Q: The target is a Mur ligase middle domain protein from Monoglobus.

Target sequence: MIRINNSLIINAESPNEIKNVIIDDLDIITCGLSLKSSVTASSIDDSGFLYCIQRGFSTCGSDEIILPQEFKIGWDKKAENIYPCLELVTLMLVSGKTPDEISENIYFYN

Starting minibinder: KRLPFIMRNKNGSIALIFTLEDIATKEEAEETVDKIGKKFGDEEQTEKAYKLVDKLFESGNFDLDYIIEKAIELKILNIKGFKIK

Folding the sequences together gives this model.
């Protein structure tokens, strides 16, 4: 038996595409550079950025909700497009990695 | 047992993350890809997701790090590079 537990990560700058993709039982997690999105980035510089959860969301495999919080992510240089980085960190969180695990172990090479 | 899986819209504006909550057969994973691919309406991204299923079941490796690595190879994730310890 397969049970699907889905989360939809979207780029908040492309909202019209959401209208064509509605799947029941989805938790929608938005990535953006504003206070409206579920996750965002701040303190963006050549060494990294602060990954910010602005609204809680569910993870796969637990009853727990990830609560609003922030943690640093490092990179070798500033990304031209930060959205893939936001998406990957969000994927890791949804898949059950902790903020500490991600912050300590993930480093982007842009 | 939960097995994370990734599927993406062609333009990269929407990513769907889902898990298989039981030990899944390849056929069950392919049925899930088909269901979601019909919702996204993108044949190219659906084919990439089928290829990801192939890689996972051929290798028998369902670790998140491996899945991410293969998703990058298949251009499902648009990451140039990253390190995981």
């Amino acid at each position: 038996m397969i049970r699907i537990n889905n989360s939809l990560i979207i780029n908040a700058e492309s909202p019209n595409e959401i209208k064509n993709v509605i799947i029941d039982d989805l938790d929608i997690i938005t990535c953006g550079l504003s206070l409206k999105s579920s996750v965002t980035a701040s303190s963006i510089d050549d060494s990294g950025f602060l990954y910010c959860i602005q609204r809680g969301f569910s993870t796969c495999g637990s009853d727990e909700i990830i609560l609003p919080q922030e943690f640093k992510i490092g990179w070798d240089k500033k990304a031209e497009n930060i959205y893939p980085c936001l998406e990957l960190v969000t994927l890791m969180l949804v898949s059950g990695k902790t903020p500490d695990e991600i912050s300590e172990n993930i480093y982007f090479y842009n | 047992k939960r097995l994370p899986f990734i599927m993406r819209n062609k333009n990269g504006s929407i990513a769907l993350i889902f898990t298989l909550e039981d030990i899944a057969t390849k056929e069950e994973a392919e049925e899930t890809v088909d269901k979601i691919g019909k919702k996204f309406g993108d044949e190219e991204q659906t084919e990439k997701a089928y290829k990801l299923v192939d890689k996972l079941f051929e290798s028998g490796n369902f670790d998140l790090d491996y899945i991410i690595e293969k998703a990058i190879e298949l251009k499902i994730l648009n990451i140039k590079g990253f390190k995981i310890k």

A: All structures and binding changes here are computed predictions, not measurements.

Q: Binder strand residues Ile6 and Leu16 touch target Leu91 and Leu8, respectively. Would an Ile6Lys, Leu16Arg mutant outbind the starting design?

A: Probably not; it should fall far short. No reliable pose emerges, perhaps because charges suit these nonpolar contacts poorly. The start remains the incumbent, the best design so far.

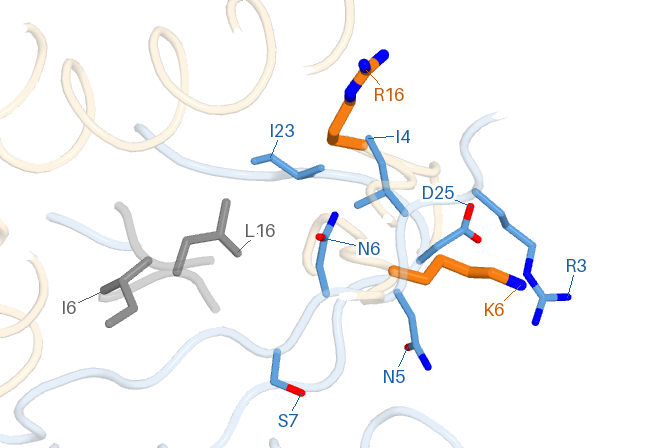
Ile6Lys and Leu16Arg overlaid on the earlier pose, with old side chains gray, new ones orange and target residues, including Arg3 to Ser7, blue. Dashes in these pictures mark polar contacts in a single prediction; the discussion ignores those that don't recur across predictions.

Q: In the binder's third strand, Phe82 touches target Leu88, Met92 and Phe108, while Lys83 touches target Tyr107 and Tyr109. Should Phe82Ile with Lys83Leu bind worse?

A: No, it should bind better, and it becomes the incumbent. Ile82 meets target Ile106 and Phe108, and Leu83 keeps a backbone hydrogen bond to target Tyr107. The pose shifts, pairing binder Ile17 with target Arg3. Isoleucine's strand preference may help, but neither mutation is isolated.

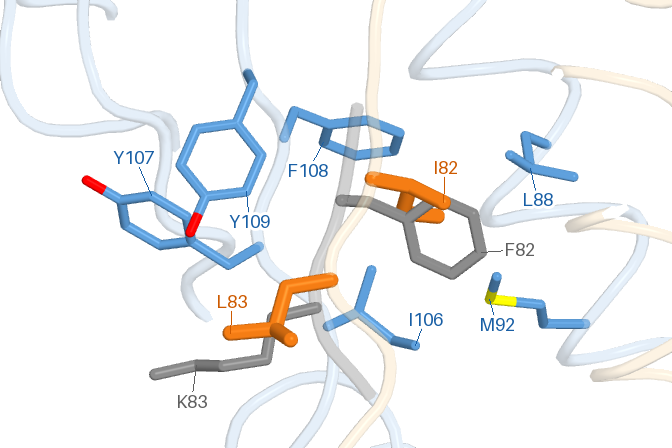
Phe82Ile and Lys83Leu beside target Leu88, Met92 and Ile106 to Tyr109.

Q: In that strand, Gly81 bonds to target Tyr109's backbone and Ile84 touches target Ile106. Assess whether Gly81Met with Ile84Val damages binding.

A: It does; predicted binding suffers greatly, with no dependable pose. Methionine may crowd the strand pairing, or valine may fall short of its partner.

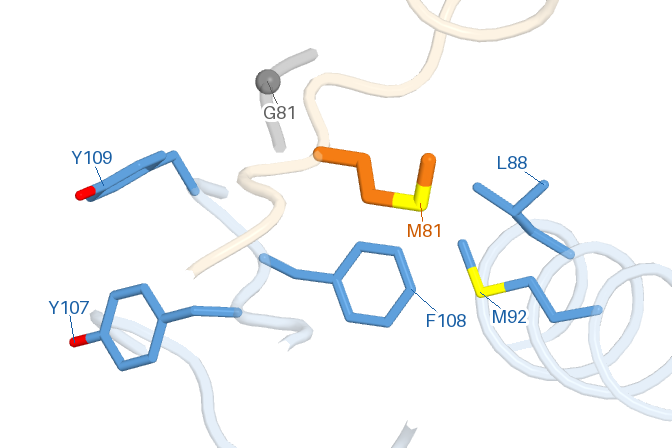
Gly81Met overlaid on the earlier pose, near target Tyr107 to Tyr109.

Q: Binder helix residue Ile68 touches target Leu88 and Met92, and terminal Lys85 pairs with target Asn105. Claim: Ile68Leu with Lys85Asn binds about as well as the incumbent. True or false?

A: False; it is predicted to bind far worse. Without a trustworthy pose, contacts cannot explain why.

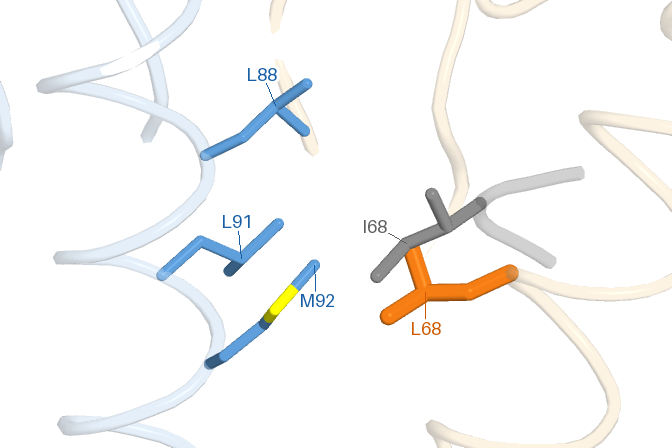
Ile68Leu beside target Leu88, Leu91 and Met92.

Q: In the binder's second strand, Ile17 pairs with target Arg3 and Ile4, and Phe18 with target Arg3. Is Ile17Val with Phe18Asp better, worse or the same?

A: Better, by prediction, so both carry forward. The pose shifts: Val17 only grazes the target, while Asp18 pairs with target Asn5 and touches Cys60. Binder Ile6 regains target Leu91, and binder Arg8 regains a salt bridge to target Glu87, which may explain the gain.

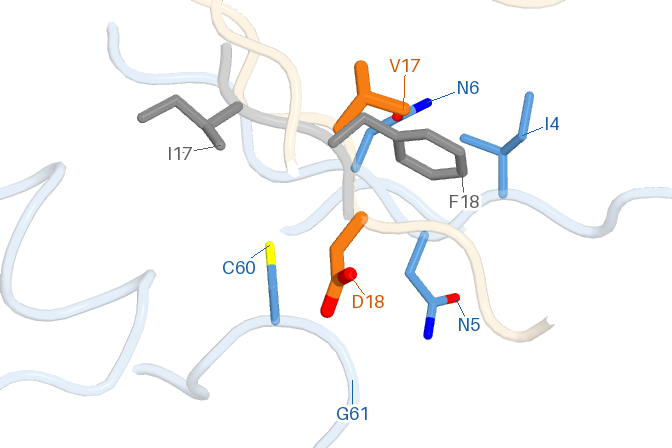
Ile17Val and Phe18Asp near target Asn5 and Cys60, with the old binder overlaid on the new pose.

Q: Binder Ile14 contacts target Ile9 and Glu87, Ala15 grazes target Ser7 and Leu8, and Leu83 pairs with target Tyr107. Do Ile14Gly, Ala15Leu and Leu83Lys make a weaker binder?

A: Yes, a far weaker one in the model. Lys83 adds contact with target Tyr109, but Gly14 and Leu15 hardly engage. The shifted pose loses the Ile6 and Arg8 contacts, a plausible cause.

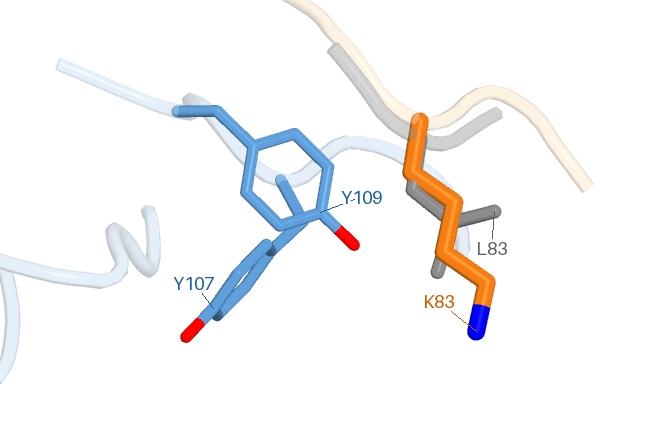
Leu83Lys beside target Tyr107 and Tyr109.

Q: Binder strand residue Leu20 pairs with target Arg3, and helix residue Asp65 forms a salt bridge with target Lys97. Would Leu20Glu with Asp65Gly beat the incumbent?

A: Probably not; it should bind far worse. The pose moves, Glu20 merely brushes target Asn5, and Gly65 has no lasting partner. Besides removing the bridge, glycine may loosen the helix.

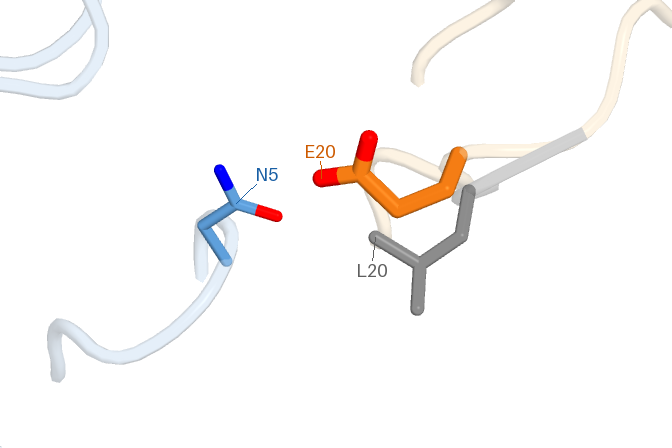
Leu20Glu near target Asn5, with the old binder overlaid on the new pose.

Q: Binder Ile14 still contacts target Ile9 and Glu87, Ala15 contributes little contact, and Asp18 meets target Asn5 and Cys60. Should Ile14Gly, Ala15Leu and Asp18Phe together bind worse?

A: No, they should bind better, giving a new incumbent. The strand slides: Leu15 pairs with target Ile9 and rests against Glu87 and Leu91, Val17 pairs with target Ser7, and Phe18 covers target Ile4 and Asn6. Gly14 and Leu15 fare badly alongside Asp18 and Lys83, so their value seems to depend on context, perhaps on strand alignment.

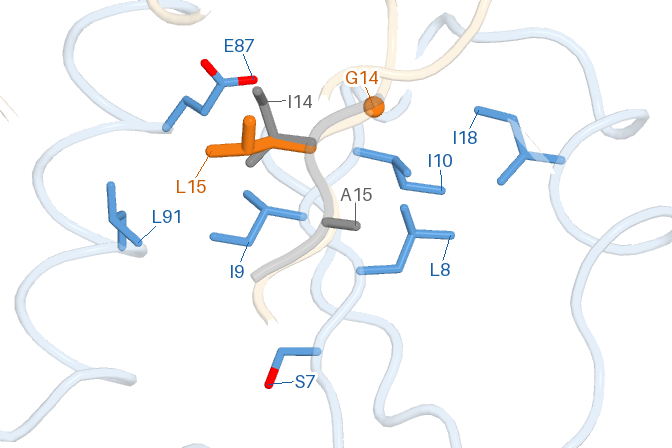
Ile14Gly and Ala15Leu near target Ile9, Glu87 and Leu91.

Q: Binder Leu15 holds those contacts, and helix residue Thr32 touches target Ile4. Assess whether Leu15Ile with Thr32Tyr damages binding.

A: It doesn't; predicted binding is stable, and the incumbent stays. Ile15 keeps leucine's partners, suggesting either shape fits. Tyr32 adds a hydrogen bond to target Asn6 without evident net benefit.

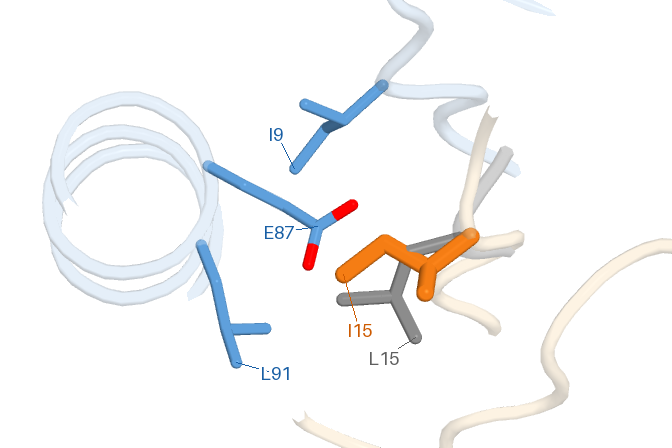
Leu15Ile beside target Ile9, Glu87 and Leu91.

Q: Binder strand residue Thr19 touches target Cys60, while loop residues Asn78 and Lys85 touch target Pro84 and Asn105, respectively. Claim: Thr19Leu, Asn78Tyr and Lys85His leave binding about equal. True or false?

A: False; expect far worse binding, with no credible pose. Both mutants replacing Lys85 fare badly, though neither isolates it.

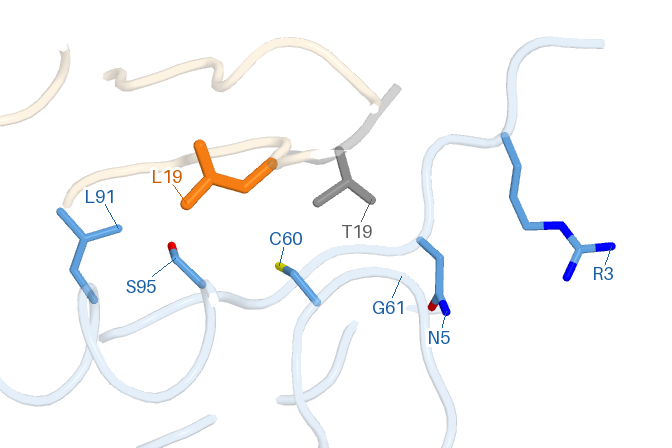
Thr19Leu overlaid on the earlier pose, near target Asn5, Cys60 and Gly61.

Q: Binder Thr32 touches target Ile4, and Asn78 touches target Pro84. Is Thr32Met with Asn78Phe better, worse or the same?

A: About the same, by prediction, so neither is kept. Met32 has no steady partner, while Phe78 still meets target Pro84. Both positions appear tolerant.

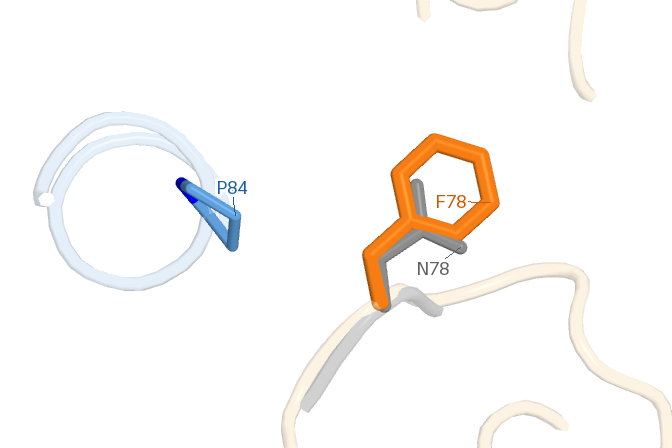
Asn78Phe beside target Pro84.

Q: Binder Ile6 touches target Leu91, loop residue Ser13 pairs with target Asn11, and strand residue Glu21 grazes target Met1 and Arg3. Do Ile6Trp, Ser13Leu and Glu21Met weaken binding?

A: Yes, greatly, in the model. Trp6 and Leu13 lose steady contact, Met21 only brushes target Ile2, and the altered pose breaks binder Arg8's bridge. Tryptophan may be too bulky here.

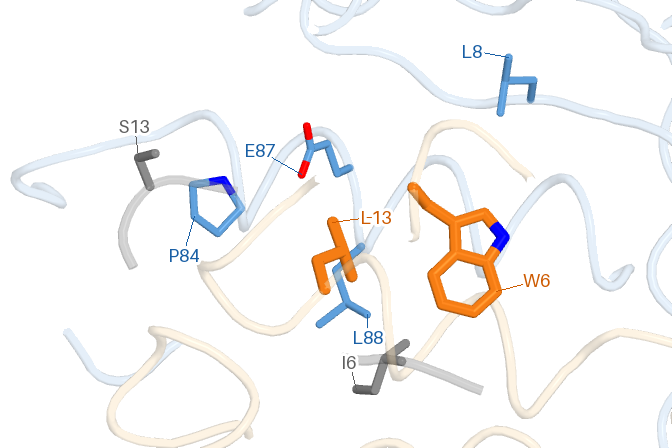
Ile6Trp and Ser13Leu near target Leu8, Glu87 and Leu88, with the old binder overlaid on the new pose.

Q: Binder Leu15 touches target Glu87 and Leu91, helix residue Phe40 touches target Ile22, and Leu83 pairs with target Tyr107. Would Leu15Ala, Phe40Leu and Leu83Lys beat the incumbent?

A: Probably not; the mutant should fall short. Leu40 meets target Ile23, and Lys83 adds target Tyr109. Ala15 keeps its backbone bond but loses leucine's packing, which may account for the drop.

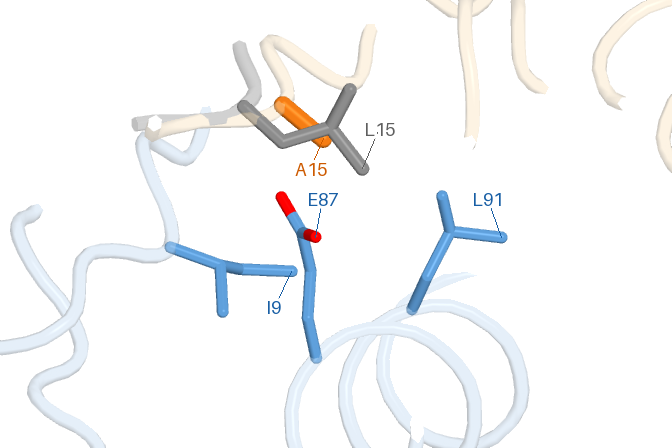
Leu15Ala beside target Ile9, Glu87 and Leu91.

Q: Binder Leu16 touches target Leu8 and Leu26, Val17 sits among target Ile9, Cys60, Leu91 and Val94, and Phe40 touches target Ile22. Should Leu16Val, Val17Thr and Phe40Tyr bind worse?

A: Yes, far worse is the prediction. Val16 moves to pair with target Met1 and Arg3, Thr17 hardly engages, and Tyr40 loses contact. Threonine's hydroxyl may suit valine's nonpolar site poorly.

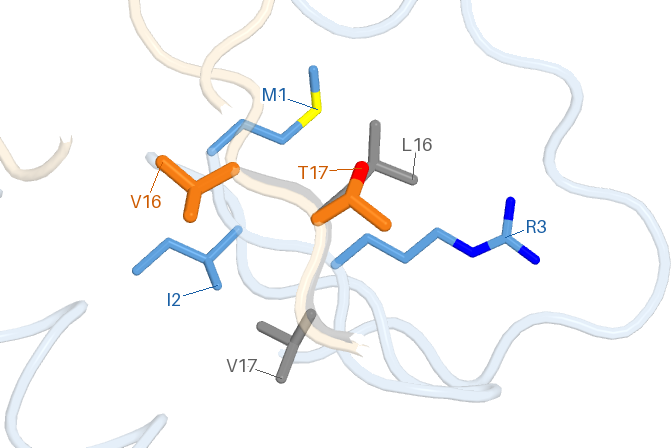
Leu16Val and Val17Thr near target Met1 to Arg3, with the old binder overlaid on the new pose.

Q: Binder helix residue Glu28 touches target Ile2, and loop residue Lys80 grazes target Tyr109 and Asn110. Assess whether Glu28Lys with Lys80Leu damages binding.

A: It does; computed binding suffers severely, and the pose is uncertain. Those modest contacts do not explain such a loss.

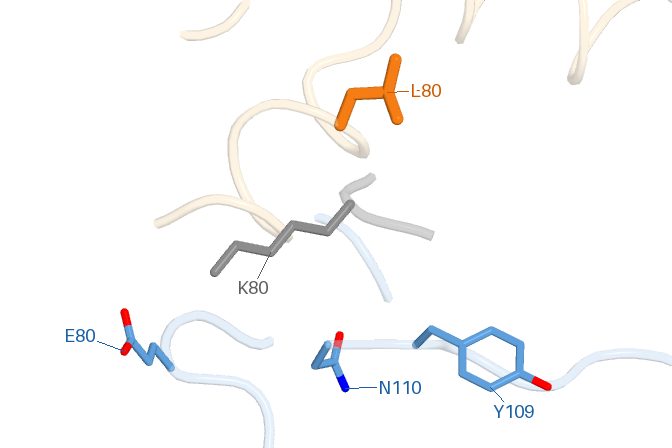
Lys80Leu overlaid on the earlier pose, near target Glu80, Tyr109 and Asn110.

Q: Binder Arg8 bridges to target Glu87, and loop residue Leu77 touches target Leu91. Claim: Arg8His with Leu77Ile matches the incumbent. True or false?

A: False; it is expected to bind worse. Ile77 switches to target Leu88, and His8 has no stable partner. Shorter and mostly uncharged, histidine probably cannot sustain the bridge.

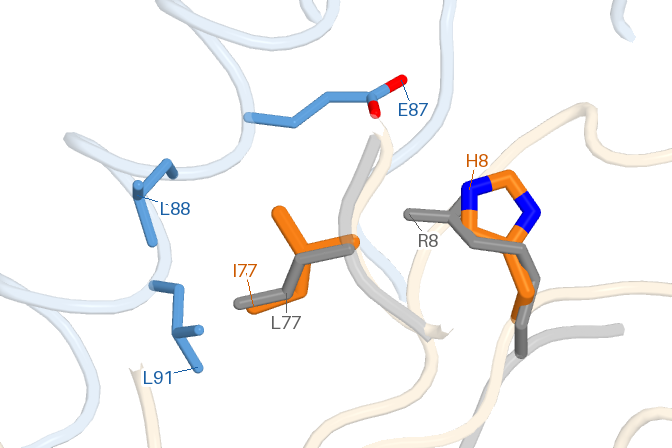
Arg8His and Leu77Ile near target Glu87, Leu88 and Leu91.

Q: Which design is best overall?

A: The one carrying Ile14Gly, Ala15Leu, Ile17Val, Phe82Ile and Lys83Leu, with Phe18 restored. Its interface is confidently modelled, and it is predicted to bind far better than the start.

Final sequence: KRLPFIMRNKNGSGLLVFTLEDIATKEEAEETVDKIGKKFGDEEQTEKAYKLVDKLFESGNFDLDYIIEKAIELKILNIKGILIK

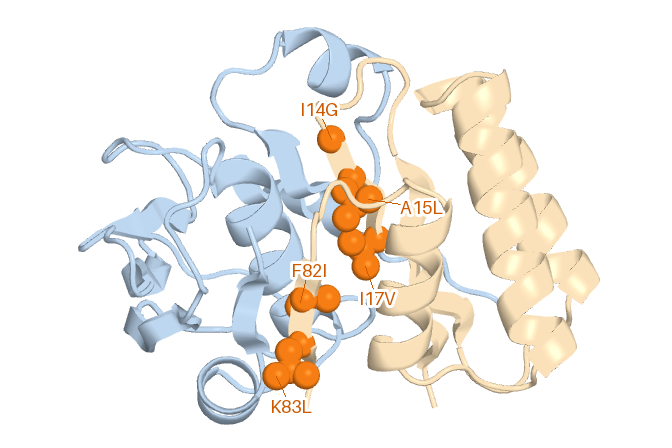
The final complex, with the target pale blue, the binder pale orange and mutated side chains as orange spheres.

Q: What does this target want from a binder?

A: The predictions favor two binder strands pairing with the target's backbone: positions 15 and 17 with target Ile9 and Ser7, and positions 81, 83 and 85 with target Tyr109, Tyr107 and Asn105.

Around them, they favor nonpolar packing. Binder Ile6, Val17 and leucine or isoleucine at 15 surround target Leu91, while binder Leu16 and Phe18 cover target Leu8 and Ile4. Binder Ile68, Ile82 and Ile84 cover the patch formed by target Leu88, Met92, Ile106 and Phe108. Binder Arg8 and Asp65 complement the charges of target Glu87 and Lys97, and binder positions 32 and 78 allow some variety.

They disfavor charge at binder positions 6 and 16, great bulk at 6 or 81, alanine at 15, polarity at 17 and loss of either salt bridge. Because every mutant combines mutations, these individual preferences remain inferences.